# Nanobody design against an Actinomycetota lipocalin-like protein

The target was a lipocalin-like domain-containing protein from Actinomycetota, possibly just one domain of it.

Target sequence: MAIPPELLLGRWLHAHEEDTQDEMVFRPAAGKFPPARGRRGLDLKPDGSYAELRPGRDDRPEERAGRWTVEADDWLVVETESGASRRAMRIVAADGDAIVVRKPERE

The site included an acidic helix-and-loop stretch (H16 to Q21), a strand carrying E23, V25 and R27, a largely nonpolar patch (V92, A93, A98, V100) beside D95, and the N-terminus.

The binder was a 116-residue nanobody (VHH), numbered sequentially along its chain.

Starting sequence: QVQLQESGGGLVQPGGSLRLSCAASGDVSNIKKAGWYRQSPGKQRELVATINSDGLTIHVYSVKGRFTISRENAKNAWYLQMNSLKPEDTGVYYCHARTRSRAESWGQGTQVTVSS

In silico complex, binder last:
């Protein structure tokens, strides 16, 4: 079943406290989060642009630009601007208040 | 340790309803996330719905508006109300809990069959 892309738009931070063994949970960046040393995140924009948010040394997040699309109804595909890396994450749930993706298999 | 016991599965016609229950025992104060997963024949176990310790819920898109997870903290139980059931909802439903230490517990599964 295809996930409406509108449910993916916006700035999301990793709510690692909500992860399971197989799933990662992201919540809207504007929400409340428990204290942490910084959080990775995703910024998915309507024009297909993407920023990966990473913690910086001075508590400022660093952004790595790229592009995003949804393939095969439920795969979030992100690619750096250089084209050097491409990642696909299976979307398990998106409901406007959270995005859940499946962790990559280790074996 | 947390032990989980499901109930409420069964056979139902399309459009029907079922209510699954999960009762937790053991170290229940450590449960930080509770949920329901399902497994259809030949497929991997997949998320259906979760509820965290703050009461925030997540429902997968295919069940949103039809299924509702809820929690009864006084009884250490959570439920899945399943309405407007479809044949593709057929599978084994497992309740699931994740503790503060990140340990995960699973029930043994209860069969839900939606068939005319």
């Amino acid at each position: 079943m295809a996930i409406p892309p509108e449910l993916l738009l916006g700035r999301w931070l990793h709510a690692h406290e909500e992860d399971t063994q197989d799933e990662m949970v992201f919540r809207p960046a504007a929400g409340k989060f428990p204290p942490a040393r910084g959080r990775r995140g995703l910024d998915l924009k309507p024009d297909g642009s993407y920023a990966e948010l990473r913690p910086g040394r001075d508590d400022r997040p660093e952004e790595r630009a790229g592009r995003w699309t949804v393939e095969a109804d439920d795969w979030l595909v992100v690619e750096t601007e250089s084209g050097a890396s491409r990642r696909a994450m299976r979307i398990v749930a998106a409901d406007g208040d959270a995005i859940v993706v499946r962790k990559p298999e280790r074996e | 340790q947390v032990q989980l016991q499901e109930s409420g599965g069964g056979l139902v016609q399309p459009g029907g309803s079922l209510r699954l229950s999960c009762a937790a025992s053991g170290d229940v104060s450590n449960i930080k996330k509770a949920g329901w997963y399902r497994q259809s024949p030949g497929k991997q176990r997949e998320l259906v719905a979760t509820i965290n310790s703050d009461g925030l819920t997540i429902h997968v898109y295919s069940v949103k508006g039809r299924f509702t997870i809820s929690r009864e903290n006084a009884k250490n139980a959570w439920y899945l109300q399943m309405n407007s059931l479809k044949p593709e909802d057929t599978g084994v439903y497992y309740c699931h809990a994740r503790t503060r230490s990140r340990a995960e517990s699973w029930g043994q599964g209860t069969q839900v069959t939606v068939s005319s």

All structures and binding effects here were computed, not measured. Each variant was built on and compared with the reference, the best design up to that point. Mutations always refer to the binder.

## 1. I58E

Checked in silico, I58E looked like a large binder downgrade. In CDR2, I58 had rested against target A98 and V100, and the variant had no reliable bound pose. A carboxylate is costly to bury against nonpolar side chains, and nearby target D95 may also have repelled it.

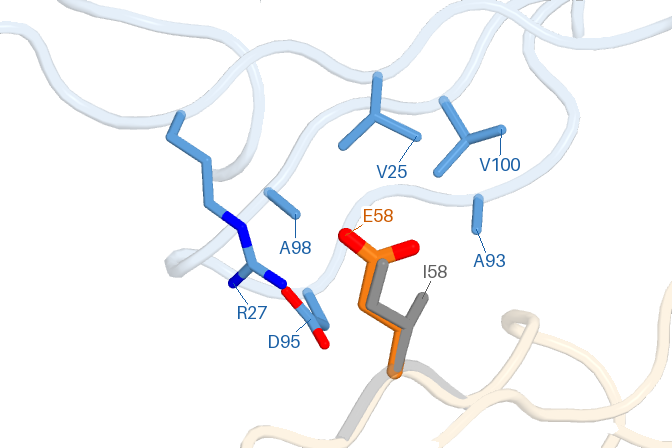
I58E overlaid on the reference pose near target D95, A98 and V100, with the old side chain gray, the new one orange and target residues blue. Each close-up shows one of several predicted models, with close polar atoms joined by dashes; the text follows the consensus of the predictions, so the two can differ.

## 2. I58V+E104F

The binder was altered by I58V+E104F, and its predicted grip loosened sharply. No convincing complex emerged. Valine shortened the side chain facing target A98 and V100, while phenylalanine replaced a CDR3 glutamate that had contacted target T20 and Q21 and hydrogen-bonded to the Q21 backbone. The two effects could not be separated here.

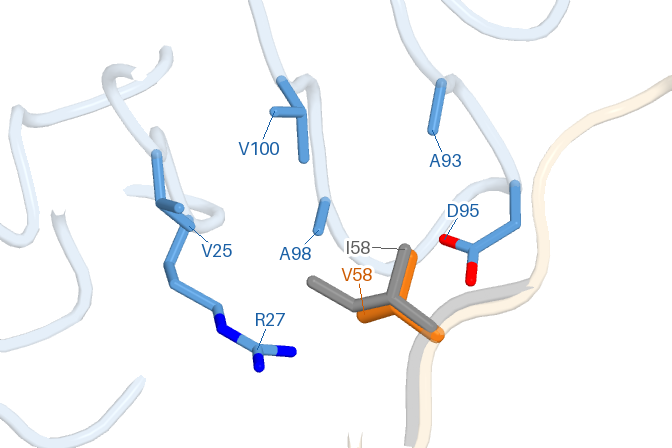
I58V overlaid on the reference pose near target A93, A98 and V100.

## 3. K33R

Model output for K33R showed greatly improved binding. In CDR1, K33 had hydrogen-bonded to the backbone of target E18. Arginine kept that bond, lay against target T20 and formed a salt bridge with target E23, while binder N52 gained packing on E18. The longer reach and broad guanidinium group probably let one residue engage both glutamates. This variant became the reference.

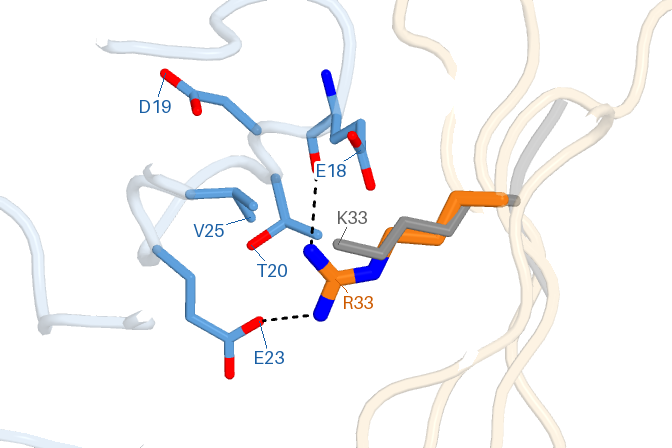
K33R with target E18, T20 and E23.

## 4. R102G

Scoring of R102G placed its predicted binding below the reference. In CDR3, R102 had only grazed target H16, and glycine made no lasting contact, although binder R98 gained packing on target D19. So small a contact hardly explained the drop. Losing positive charge near the acidic stretch, or making the loop more flexible, may have mattered.

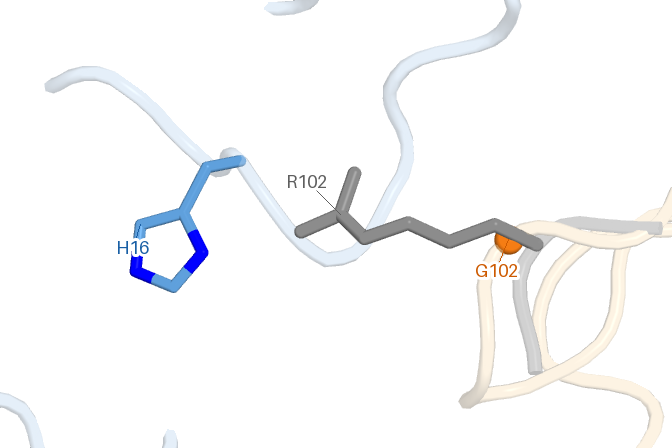
R102G beside target H16.

## 5. I58V+R102K

In silico, I58V+R102K looked like an upgrade. I58 had contacted target R27, A98 and V100; valine kept the latter pair and exchanged R27 for D95. K102 retained the charge of R102, which had brushed target H16, but held no stable contact. Elsewhere, binder R33 packed against target E18, and the binder T57 backbone hydrogen-bonded to target R27.

Neither mutation could be credited alone, and both were carried forward. Valine's tolerance here pointed to E104F as the likelier problem in variant 2, though the backgrounds differed.

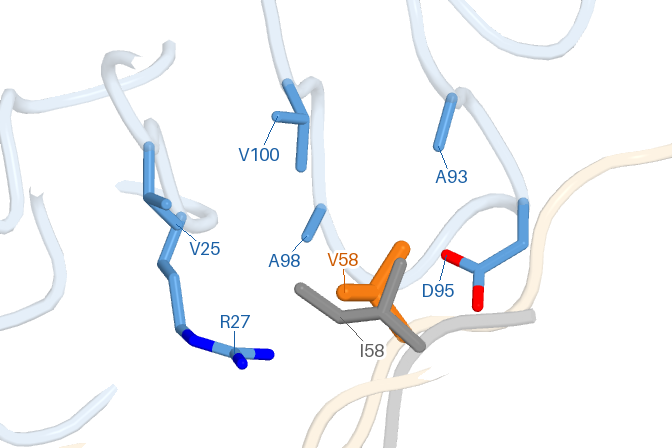
I58V with target R27, D95, A98 and V100.

## 6. K32Y+R98L

With K32Y+R98L, the binder's modeled grip tightened. In CDR1, K32 had scarcely reached target E17, whereas tyrosine lay against E17 and E18. In CDR3, leucine gave up R98's hydrogen bonds to the target E17 and D19 backbone and packed on E18. Binder K102 now bonded to the backbone of target H16, E17 and D19, while binder R33 lost contact with T20.

Lysine seemed to inherit the backbone-binding role as the new side chains covered the glutamates' aliphatic stems. The pair, whose contributions were not separated, entered the reference.

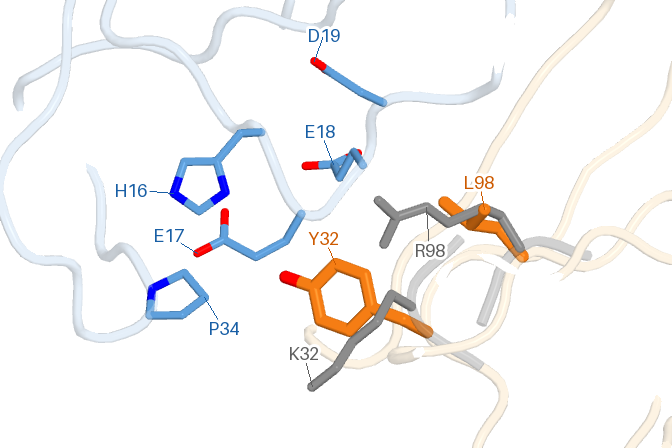
K32Y+R98L with target H16, E17, E18 and D19.

## 7. K102N

For K102N, the model predicted severely impaired binding. The variant could not be placed confidently on the target. Asparagine is shorter than lysine and neutral, so it probably could not replace K102's bonds to the target H16, E17 and D19 backbone. Together with R102G, this suggested a need for a long, positive side chain.

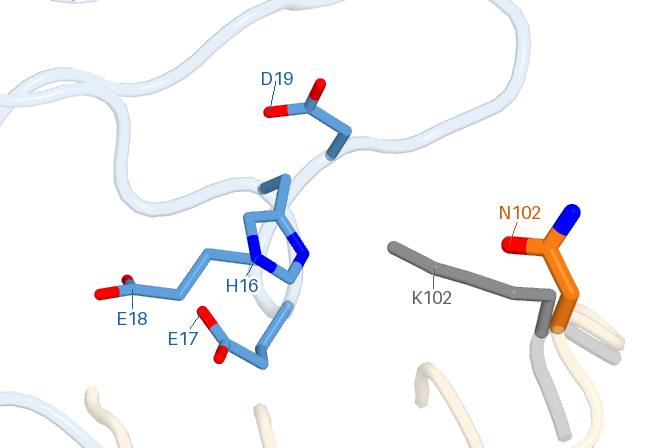
K102N overlaid on the reference pose near target H16, E17, E18 and D19.

## 8. V58A+L98F

V58A+L98F fell below the reference in predicted binding. Alanine only skimmed target D95, A98 and V100, where valine had packed, and phenylalanine contacted target T20 instead of E18. Binder K102 lost its bond to D19, and binder E104 lost its hold on T20 and Q21. New contacts from binder R33 to T20 and the binder L56 backbone to R27 evidently did not compensate. Underfilling at 58, extra bulk at 98, or both could have been responsible.

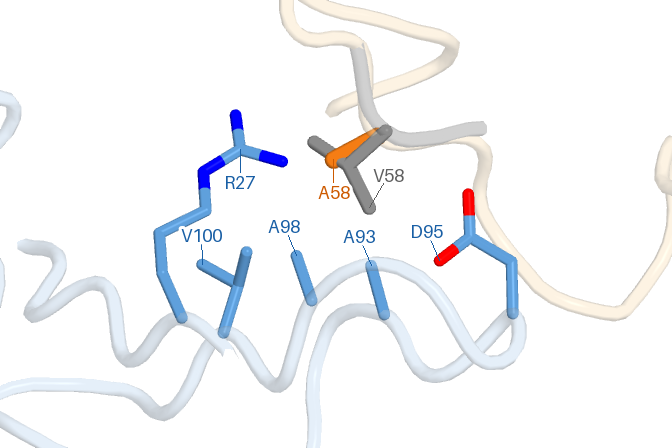
V58A with target R27, D95, A98 and V100.

## 9. T50S+N52Y

The in silico check of T50S+N52Y suggested a major downgrade. No dependable pose was found. In CDR2, T50 had made only glancing contact with target R27, whereas N52 had both hydrogen-bonded to and packed against target E18. Replacing that compact amide with a bulky ring was the likelier cause, though neither mutation was tested alone.

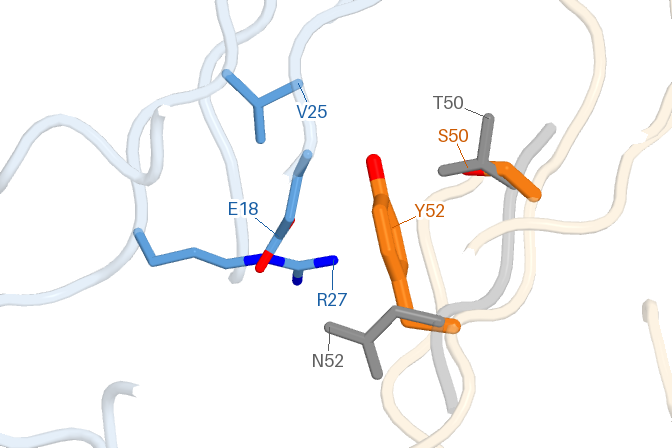
T50S+N52Y with target E18, V25 and R27.

## 10. R33H+T50G

The binder received R33H+T50G, and its computed grip weakened greatly. The model could not settle on a complex. R33 had engaged target E18 and formed the salt bridge with E23, a role ill suited to short, mostly neutral histidine. Glycine removed the side chain that had grazed target R27, with an unknown share in the result.

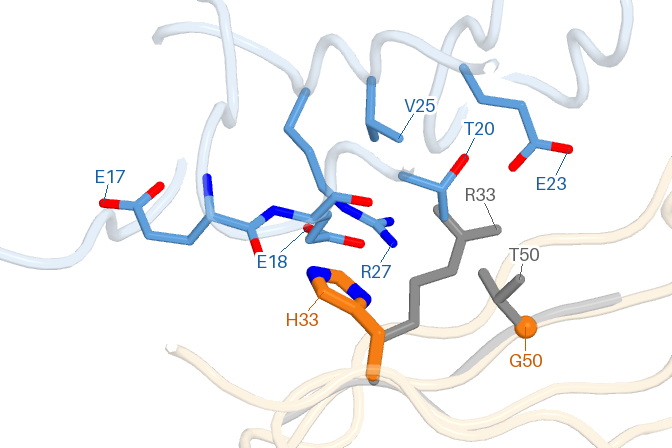
R33H+T50G overlaid on the reference pose near target E18, E23 and R27.

## 11. Y32H

Model output for Y32H indicated essentially unaltered binding. Histidine kept tyrosine's packing on target E17 but not on E18, and binder K102 lost its bond to the E17 backbone. A smaller ring was apparently enough. The reference kept Y32.

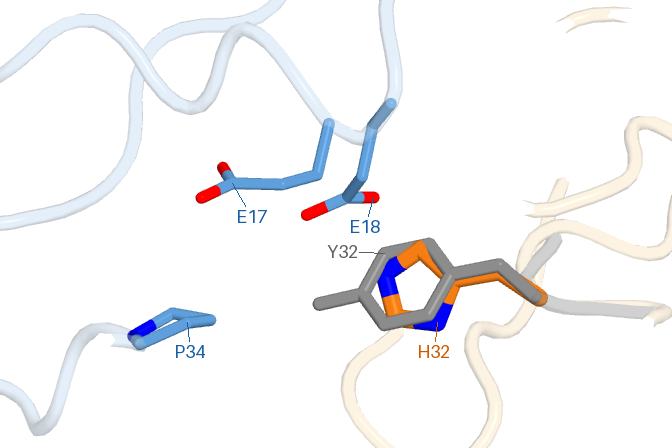
Y32H with target E17, E18 and P34.

## 12. N52I+L98R

Predicted binding placed N52I+L98R far below the reference. The variant lacked a credible pose. Isoleucine could not reproduce N52's hydrogen bond to target E18, and arginine replaced the leucine packed against that same residue. Earlier designs had accommodated R98, so suspicion fell on N52I, although arginine might have fit poorly now that binder K102 held its former backbone partners.

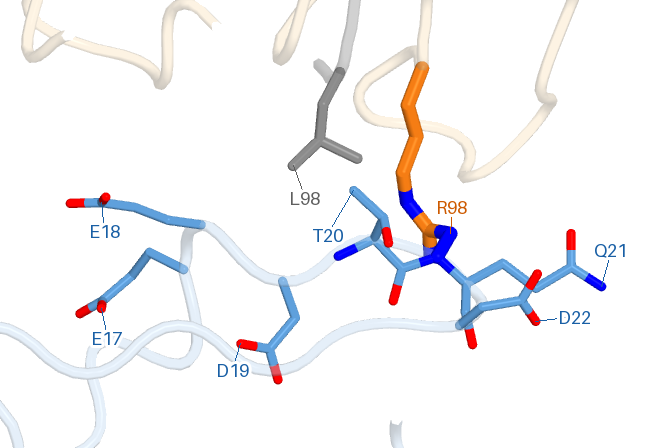
L98R with target E17, E18, D19 and T20.

## 13. L56E

Checked in silico, L56E looked like a wash. In CDR2, L56 had leaned on target R27; glutamate lost that packing and brought its charge near target E18. The contacts did not explain why this cost so little, though nearby target R27 and K32 may have offset the repulsion. The reference kept L56.

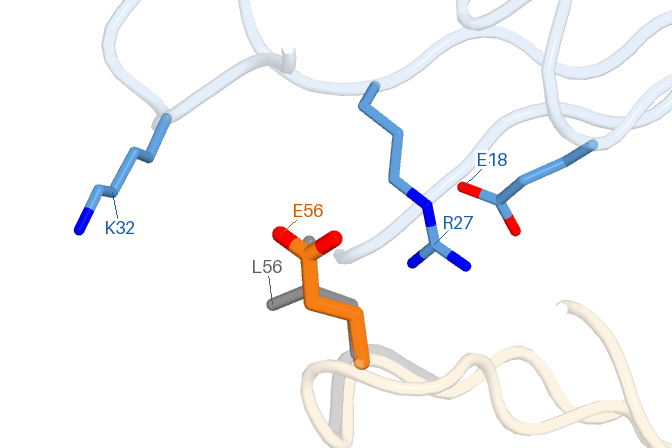
L56E with target E18, R27 and K32.

## 14. R33H

Altered by R33H alone, the binder had a much looser predicted grip. Again, no trustworthy pose emerged. Histidine presumably lacked the length and charge to link the target E18 backbone with E23. This mutation was therefore sufficient to account for variant 10, leaving the effect of T50G unresolved.

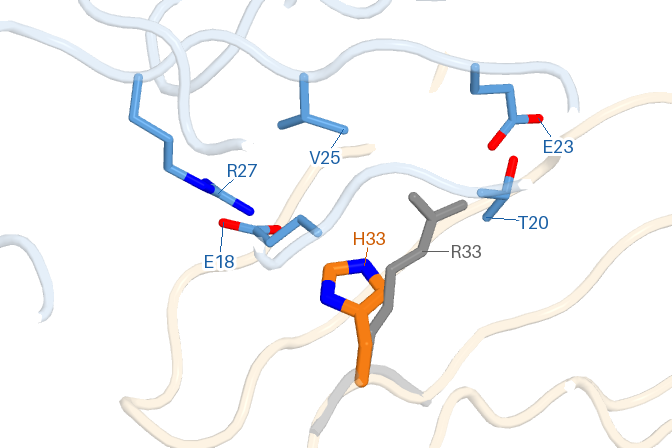
R33H overlaid on the reference pose near target E18, T20 and E23.

## 15. L56Y+T57N

The model gave L56Y+T57N impaired binding. Tyrosine only brushed target R27 and K32, where leucine had packed against R27. N57 preserved T57's hydrogen bond to R27, which came from the main chain, but binder V58 lost contact with target V100. Since L56E had shed the R27 packing without clear cost, a shift in CDR2 seemed the better explanation, and either mutation could have caused it.

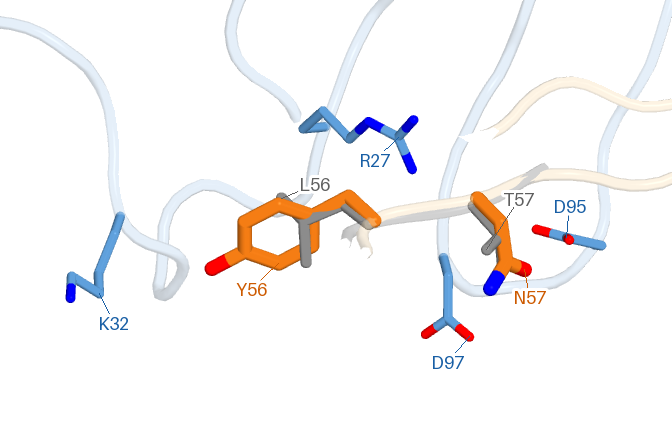
L56Y+T57N with target R27, K32 and D95.

## 16. H59S

Scoring put H59S level with the reference in predicted binding. This CDR2 position hydrogen-bonded to target D95 through its backbone both before and after, which probably made the side chain dispensable. In the framework, binder L47 gained contact with target V100, while V60 lost A93 and K64 lost D95. The reference kept H59.

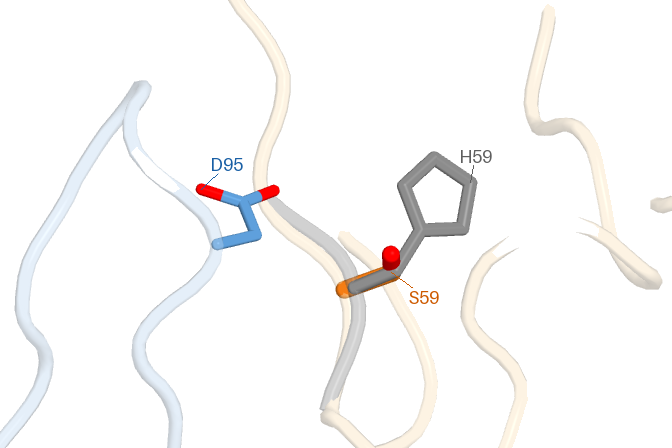
H59S beside target D95.

## Final design and what the predictions favored

The best design was variant 6, carrying K32Y+K33R+I58V+R98L+R102K. It had a confidently modeled interface and far better predicted binding than the start.

Final sequence: QVQLQESGGGLVQPGGSLRLSCAASGDVSNIYRAGWYRQSPGKQRELVATINSDGLTVHVYSVKGRFTISRENAKNAWYLQMNSLKPEDTGVYYCHALTRSKAESWGQGTQVTVSS

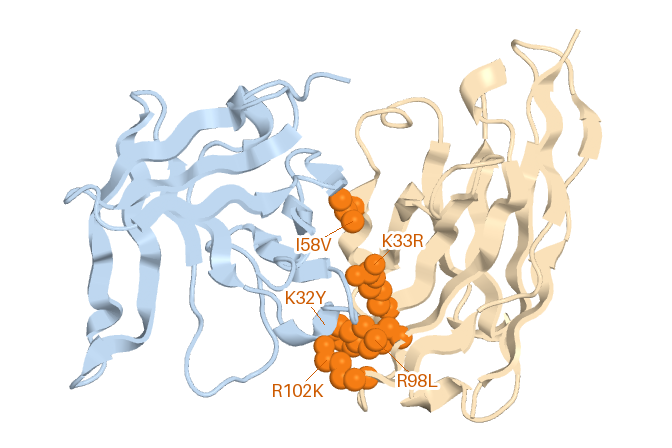
The final complex, with the target pale blue, the binder pale orange and side chains that differ from the start as orange spheres.

The predictions favored long, positive side chains facing the target's acidic stretch: arginine at binder 33, linking the E18 backbone to E23, and lysine at 102, bonding to the H16, E17 and D19 backbone. Around target E17 and E18, the best design had a ring at 32 (tyrosine or histidine served), leucine at 98 and a compact hydrogen-bonding asparagine at 52. Against target A98 and V100, a branched hydrophobic residue such as valine suited position 58.

Binder E104 held target T20 and Q21, and the backbones of 57 and 59 bonded to R27 and D95. Framework Y37 (target E23), L47 (V92) and Y61 (M1, P4, L7) also contributed contacts but were never varied. L56E and H59S were tolerated without predicted gain.

The predictions argued most clearly against histidine at 33, short neutral residues at 102 and glutamate at 58. Replacing N52 or E104, shrinking 58 to alanine, placing phenylalanine at 98 and introducing L56Y+T57N were also disfavored, but only on evidence from paired mutations.